# Reading a nanobody interface on adenosylmethionine decarboxylase

The target is adenosylmethionine decarboxylase from Bacteroidota: MNYTPGLHVLAEISTDATHLLADYAPLRQFYAERIGAYGLQAVGEVFHPFEGGGFTGVICLTESHLAVHTWPEFGLLTFDVYLSNFRRVNDGKARHLLEDTLSFFKATRYTSHEVRR

The starting binder is a nanobody of 126 residues: EVQLLESGGGLVQAGDSLRLSCAASGRTDDIRATGWFRQAPGKEREFVAAIYRYTGISYYADSVKGRFTISRDNAKNTVYLQMNSLKPEDTAIYYCAASESPDYDDYPEEDYYDYWGQGTQVTVSS

Structure prediction before any mutation:
């Protein structure tokens, strides 16, 4: 019986589309669709807007989590997704969610890092 | 609308290299993946390679793996196919295709792609 580490994908993303960083509703709907398409299951979510702009969003999944934090004043967001590999391999889905996020925000540049845990 | 323009095809000898280019123009912001397909005379069009727009994750048909490399330059809206160690069986019209679909696992299927170029001929002689 061996624990198989999951994949944690982290990114810092820049965008000129600052309106997407200010209002969480389009992103929430987008992630609901993508999570469903990948056969992942959300069990809860919190999206919290901040006075002065930006928001924090966290989605709890049966197979771990996804989080986004935006700063419209810097044209910047941070993204992370951690998917466990306990019942099945989800590495591809974690990388697809990064690609989805980059596309949604019309990223102009980004950095990313992958961690096994 | 998105227009795709392939270039770089030609006649070469077996063992030579060619680099194909696919330049995208128009409303390119929603492109998520670009692929190359090829069609030899009398055969069905087949998948060659694909690349995700942002991460650069790439896939190859078994017949070209290790010989062909797909890459992209997002600043120029251009995707390249570097074809090394060319063989006569690589002779075909090569088509560039682009997709706006988030269903990335469908990358080998023609129906995944929304836009197609006119094709460029690659001929590899013995």
């Amino acid at each position: 019986m061996n624990y198989t580490p999951g994949l944690h994908v982290l990114a810092e993303i820049s965008t000129d589309a600052t309106h997407l960083l200010a209002d969480y509703a389009p992103l929430r709907q987008f992630y609901a669709e993508r999570i469903g398409a990948y056969g992942l299951q959300a069990v809860g979510e919190v999206f919290h807007p901040f006075e002065g702009g930006g928001f924090t969003g966290v989605i709890c999944l049966t197979e771990s989590h996804l989080a986004v934090h935006t700063w419209p004043e810097f044209g910047l967001l941070t993204f992370d997704v951690y998917l466990s590999n306990f019942r099945r391999v989800n590495d591809g889905k974690a990388r697809h969610l990064l690609e989805d996020t980059l596309s949604f925000f019309k990223a102009t540049r980004y950095t990313s890092h992958e961690v096994r845990r | 609308e998105v227009q795709l323009l392939e270039s770089g095809g030609g006649l070469v000898q077996a063992g030579d290299s060619l680099r194909l280019s696919c330049a995208a123009s128009g409303r390119t912001d929603d492109i998520r993946a670009t692929g190359w397909f090829r069609q030899a005379p009398g055969k069905e069009r087949e998948f060659v390679a694909a690349i995700y727009r942002y991460t650069g994750i790439s896939y190859y048909a078994d017949s070209v793996k290790g010989r062909f490399t797909i890459s992209r330059d997002n600043a120029k809206n251009t995707v390249y196919l570097q074809m090394n160690s060319l063989k006569p069986e690589d002779t075909a019209i090569y088509y560039c295709a682009a997709s706006e679909s988030p269903d990335y696992d469908d990358y080998p299927e023609e129906d995944y792609y929304d836009y197609w170029g006119q094709g460029t001929q690659v001929t590899v002689s013995s």

The site is mostly helical. One stretch of the target supplies F30, R34, A37 and Y38, and another supplies R95, H96, L98, E99, D100, L102, S103 and F104. Beyond it lie the target's loop residues K106 and A107 and the strand residue Y110. Numbering runs sequentially along each chain and follows no antibody scheme.

Nothing here has been measured: every structure and every effect on binding is a model's prediction. Each mutant is made from, and compared with, the best design so far, which we call the template.

## CDR2 and CDR3 on the target's helices

The binder's Y54, in CDR2, lies against target E99, L102 and S103 and makes backbone hydrogen bonds to E99 and Y110. Does Y54→T weaken the interaction? Yes, the predicted interaction is far weaker, and the template stays. The mutant has no reliable pose to inspect, but threonine is probably too short to cover the surface that the ring covers.

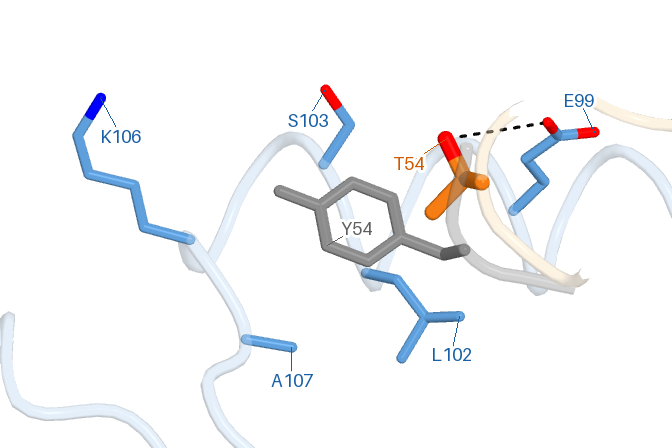
Y54→T is shown with the old side chain in gray, the new one in orange, and target E99, L102, S103, K106 and A107 in blue. Here and below, any dashes link polar atoms that lie close in one sampled model; the text counts only contacts that most of the models share.

In CDR3, D103 forms a salt bridge with target R34, and Y104 rests on target H96 and E99. How does a mutant with D103→W and Y104→W fare against the template? It is predicted to fare better, and it becomes the template.

W103 gives up the salt bridge and meets target A37, while W104 spreads over target Y38, G92, K93 and H96. Elsewhere, the binder's R32 now leans on target S103 and its I57 on target H96, and the hydrogen bond to H96 passes from the binder's Y52 to its Y59. Broader packing may explain the gain, though neither tryptophan can be credited alone.

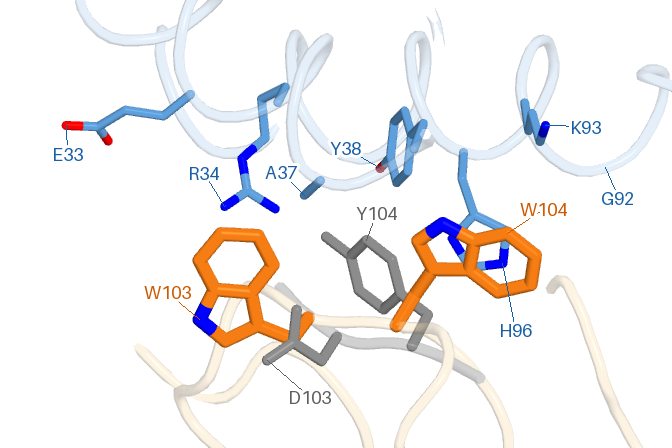
D103→W and Y104→W appear with target R34, A37, Y38, G92, K93 and H96.

If Y59→F were made, at the CDR2 residue that now hydrogen-bonds to target H96, would binding suffer? Yes, predicted binding would suffer badly, with no trustworthy placement on the target. Phenylalanine keeps the ring and lacks only the hydroxyl, which suggests that this polar tip matters in the current template.

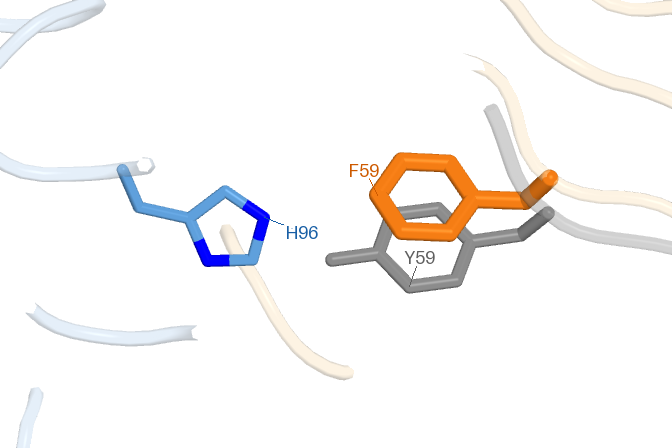
Y59→F is shown beside target H96.

The binder's R53 makes a backbone hydrogen bond to target E99. Does R53→S weaken the interaction? Yes, the model finds it greatly weakened and cannot settle on a pose. Serine has the same backbone groups, so the contact does not explain the loss. Arginine may support the loop or complement the nearby acidic surface.

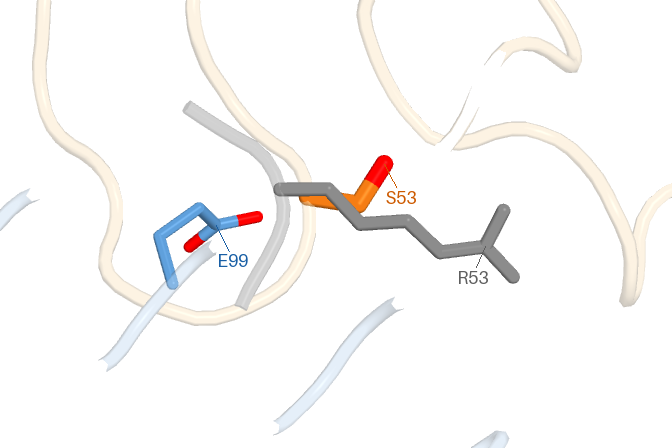
R53→S is shown beside target E99.

## Around target H96, E99 and D100

In CDR1, R32 forms a salt bridge with target D100 and both touches and hydrogen-bonds to target S103. In CDR2, G56 only grazes target E99. How does R32→N with G56→P fare? It fares far worse in the prediction, and its position on the target is uncertain. Asparagine cannot keep the salt bridge, and proline restricts a backbone that glycine leaves free, so either change could be responsible.

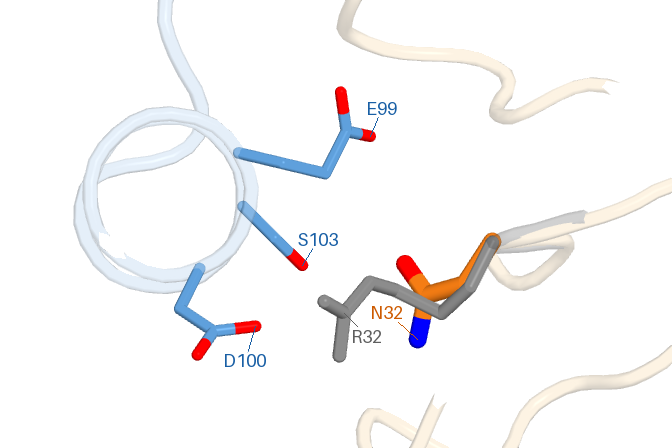
R32→N is shown near target E99, D100 and S103, with the mutant laid onto the template's pose.

The template still has Y59 and its hydrogen bond to target H96. If Y59→R were made, would binding suffer? Yes, it is expected to suffer severely, and no dependable pose emerges. Arginine can donate hydrogen bonds, but it is flexible and charged. Taken with the phenylalanine result, this suggests a preference for a hydroxyl held in place by a ring.

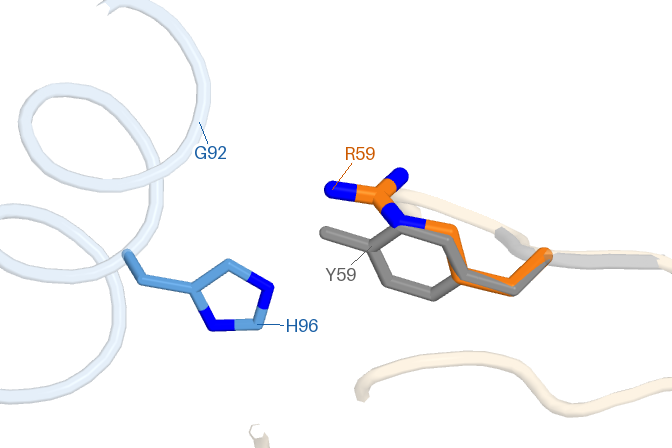
Y59→R is overlaid on the template's pose, near target G92 and H96.

The binder's Y52 sits against target H96 and E99, while its Y54 covers target E99, L102 and S103. Does Y52→Q with Y54→L weaken the interaction? Yes, the computed interaction is much weaker, with no clear binding arrangement. Removing both rings probably strips packing from this helix, but the pair cannot tell us what each change costs.

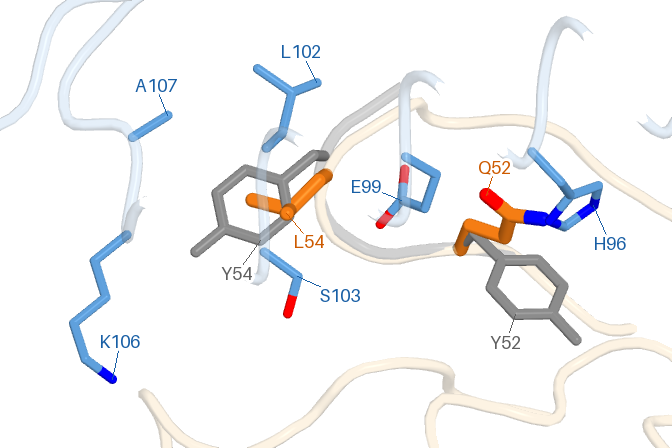
Y52→Q and Y54→L are overlaid on the template's pose, near target H96, E99, L102 and S103.

How, then, does Y54→L fare by itself, replacing only the ring over target E99, L102 and S103? It is again predicted to fare far worse, without a reliable pose. This change is enough to do the damage even with Y52 intact. Hydrophobicity alone seems insufficient at position 54, where tyrosine also offers a flat face, longer reach and a hydroxyl.

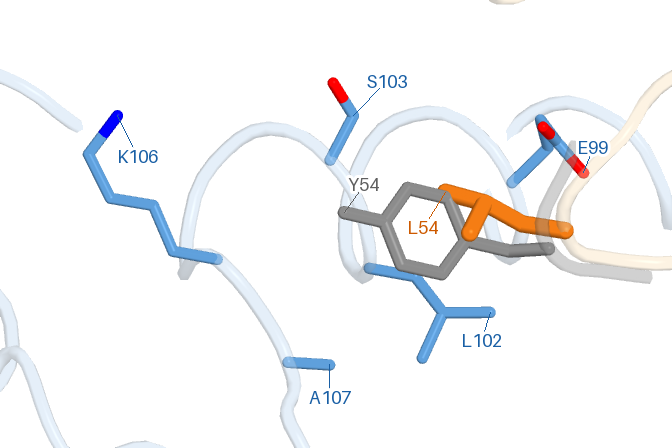
Y54→L appears with target E99, L102, S103, K106 and A107.

Now consider the binder's Y52, lying on target H96 and E99, together with its R53, backbone-bonded to that same glutamate. If Y52→H and R53→I were made, would binding suffer? Yes, modelled binding would fall sharply, leaving the contacts unclear. Histidine offers a smaller ring, and isoleucine removes a positive charge. The earlier serine mutant makes the loss of arginine a plausible cause, but histidine may contribute too.

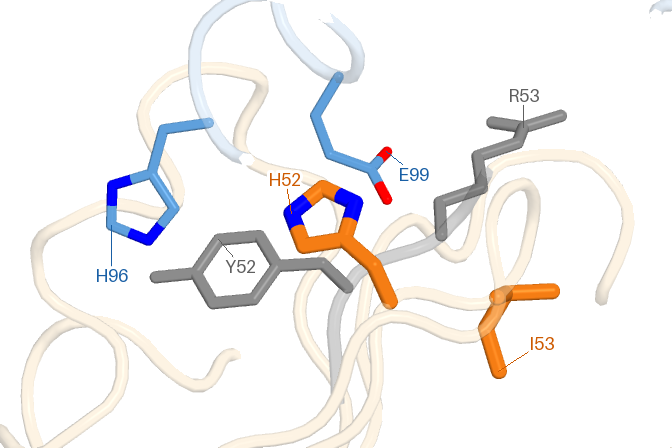
Y52→H and R53→I appear with target H96 and E99.

The binder's Y54 covers target E99, L102 and S103, and its W103 touches target A37. Does Y54→N with W103→Y weaken the interaction? Yes, it is predicted to weaken greatly, and the model gives no firm pose. Asparagine's small size fits the other losses at position 54, so we learn little about tyrosine at 103. The template still differs from the start only by its two tryptophans.

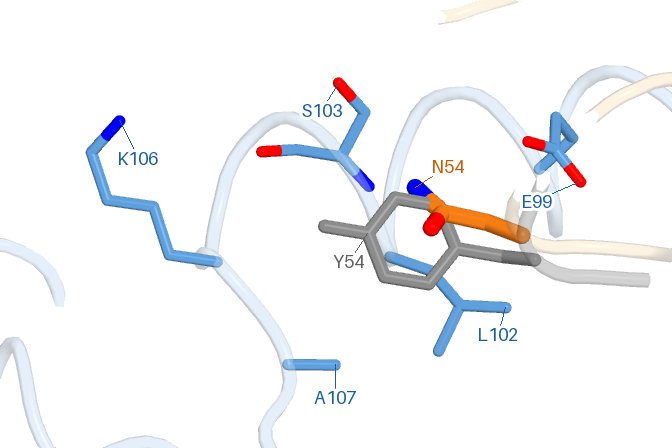
Y54→N is overlaid on the template's pose, near target E99, L102, S103 and A107.

## The patch at target L98, L102 and Y110

The binder's T55 touches target L98 and E99, and it hydrogen-bonds to E99 through both backbone and side chain. How does T55→L fare? It fares better in the prediction and is carried forward as the template.

Leucine loses the side-chain hydrogen bond but keeps the other contacts and extends to target L102 and Y110. The binder's Y54 also gains packing against target A107 and Y110, while its R32 loses the salt bridge to target D100. Filling this largely nonpolar patch appears to be worth more than the polar contacts given up.

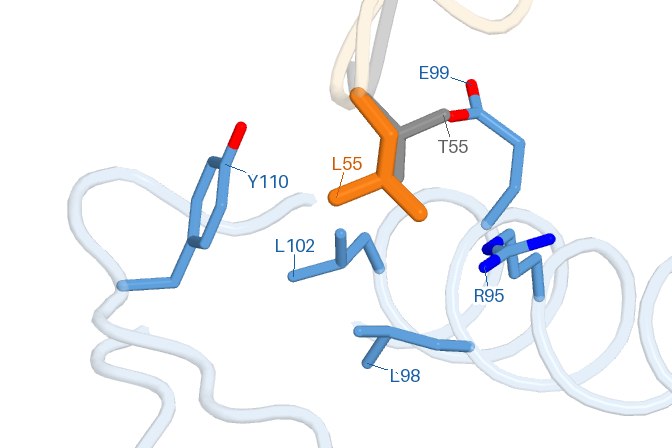
T55→L appears with target R95, L98, E99, L102 and Y110.

L55 now nestles among target L98, E99, L102 and Y110. If L55→R were made, would binding suffer? Yes, predicted binding would suffer heavily, with no convincing pose. A pairing with target E99 is conceivable, but the long, charged side chain probably fits poorly among the leucines and the aromatic ring.

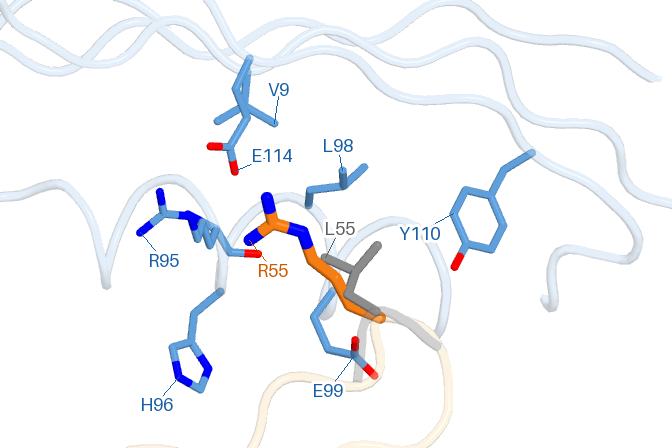
L55→R is overlaid on the template's pose, near target R95, L98, E99, Y110 and E114.

In this template, Y54 contacts target E99, L102, S103, A107 and Y110, and W103 lies on target R34 and A37. Does Y54→L with W103→N weaken the interaction? Yes, the modelled interaction is far weaker.

Here there is a pose to read. L54 still meets target E99, L102 and S103, but loses the packing on A107 and Y110 and the backbone bond to Y110. N103 only brushes target R34 and A37. The binder's Y52 and R53 also lose their respective packing and backbone bond with target E99. A restored salt bridge from R32 to target D100 and a backbone bond from P102 to target R34 do not compensate. Both smaller side chains probably leave surface uncovered, although the cost of asparagine is not isolated.

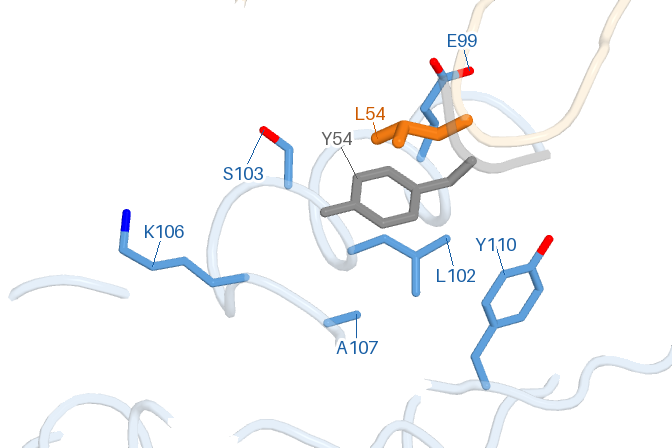
Y54→L appears with target E99, L102, S103, A107 and Y110.

## The CDR3 edge and the flanking contacts

The binder's P102 makes only glancing contact with target R34, D100 and S103. How does P102→I fare? It is predicted to fare better, and it becomes the template. Isoleucine has no lasting contact with the target, but the neighbouring W103 gains packing against target F30, D100 and S103. The benefit is probably indirect: replacing proline may let the loop seat its tryptophan more fully.

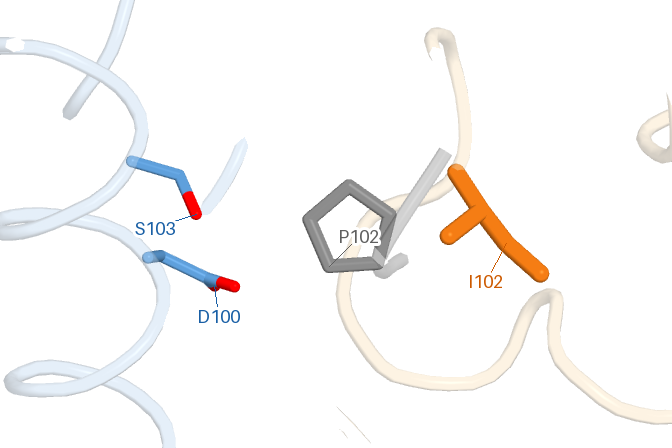
P102→I is shown near target D100 and S103.

At this stage, the binder's R32 rests on target S103 and its Y59 on target H96. If R32→E and Y59→P were made, would binding suffer? Yes, it is expected to suffer greatly, and the pose is unresolved. Glutamate may be repelled by target D100, while proline removes the aromatic ring and may distort the backbone. This mutant cannot separate those effects.

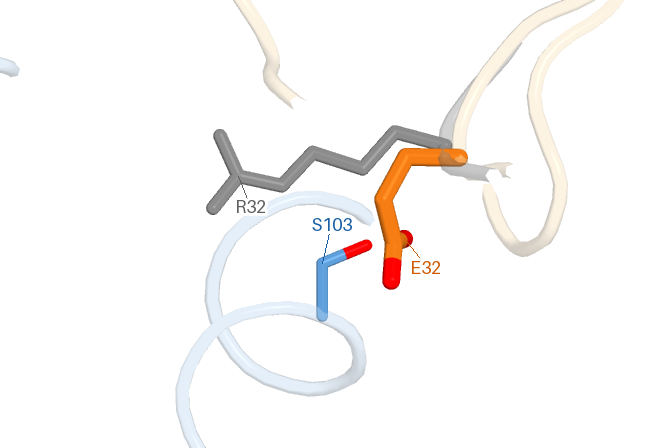
R32→E is overlaid on the template's pose, beside target S103.

## Across the site from target Y110 to Y38

Alongside its backbone bonds and its packing from target E99 across to Y110, the binder's Y54 now hydrogen-bonds to the backbone of target A107. Does Y54→E weaken the interaction? Yes, the computed interaction weakens sharply, with no secure placement. Like every other replacement tried here, glutamate lacks the ring, and its charge probably sits badly next to target E99.

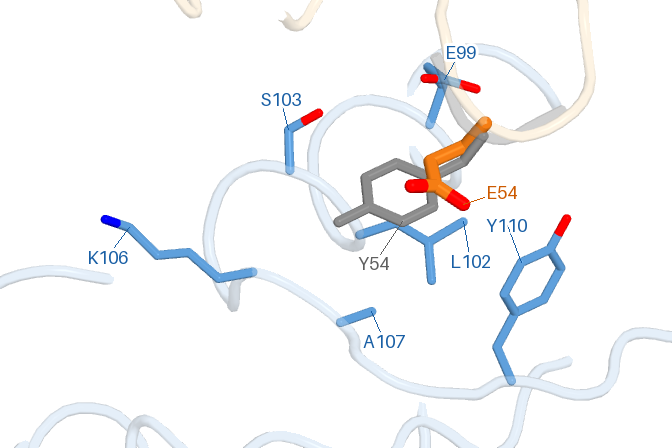
Y54→E is overlaid on the template's pose, near target E99, L102, S103, A107 and Y110.

The binder's L55 lies against target L98, E99, L102 and Y110 and keeps a backbone hydrogen bond to E99. How does L55→P fare? It fares far worse in the model, which cannot place it reliably. Proline has no backbone NH to donate and less reach than leucine, so it probably compromises both the bond and the packing.

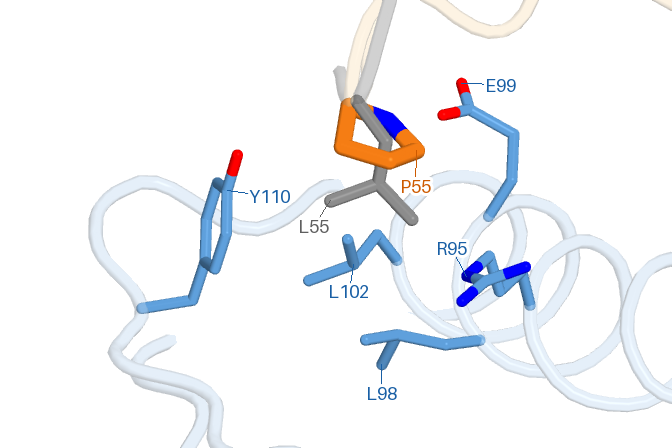
L55→P is overlaid on the template's pose, near target R95, L98, E99, L102 and Y110.

In CDR3, W104 leans on target Y38, K93 and H96, while D111 has no persistent contact with the target. If W104→G and D111→E were made, would binding suffer? No, predicted binding would actually improve, and both changes are kept.

G104 makes backbone hydrogen bonds to target Y38 and D100, and W103 gains contact with target F104, although a salt bridge between the binder's D30 and target K106 is lost. E111 has no steady contact either. Glycine may let the loop approach the helices more closely, but an indirect contribution from E111 cannot be excluded.

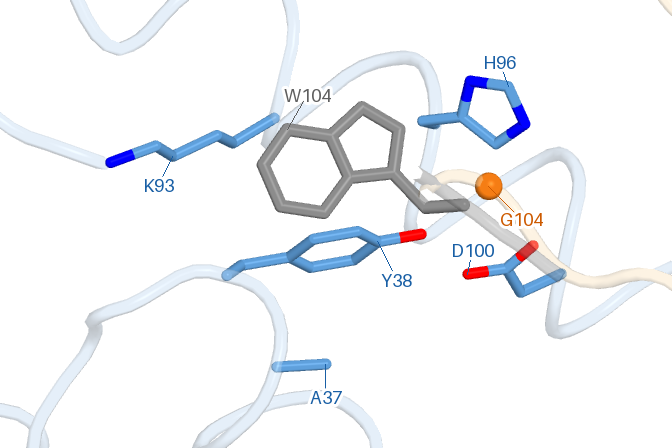
W104→G appears with target A37, Y38, K93, H96 and D100.

## The interface as a whole

This last template is the best design overall: EVQLLESGGGLVQAGDSLRLSCAASGRTDDIRATGWFRQAPGKEREFVAAIYRYLGISYYADSVKGRFTISRDNAKNTVYLQMNSLKPEDTAIYYCAASESIWGDDYPEEEYYDYWGQGTQVTVSS

It carries T55→L, P102→I, D103→W, Y104→G and D111→E relative to the start. It is predicted to fare far better than the starting binder, and its interface is modelled with confidence.

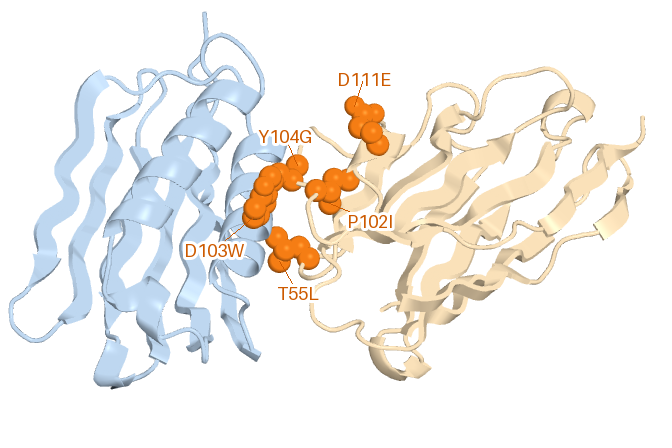
The whole final complex shows the target in pale blue and the binder in pale orange, with side chains that differ from the start as orange spheres.

The predictions favor a binder whose CDR2 holds target E99 through backbone hydrogen bonds from positions 53 to 55. They favor tyrosine at 54, reaching target A107 and Y110, and a nonpolar side chain such as leucine at 55, against target L98, L102 and Y110. Arginine at 53 and tyrosine at 59, with its hydroxyl at target H96, are worth keeping. The binder's R32, Y52 and I57 add packing, though none is tested alone.

In CDR3, the favored arrangement puts a large aromatic residue at 103 against target F30, R34, D100, S103 and F104. Isoleucine at 102 and glycine at 104 flank it, and D105 forms a salt bridge with target R34. Bulk at 104 appears dispensable.

The predictions argue against smaller, nonaromatic residues at 54, arginine or proline at 55, serine at 53, and phenylalanine or arginine at 59. They tolerate the loss of individual salt bridges in designs that gain close packing and keep CDR2's backbone bonds to the target helix.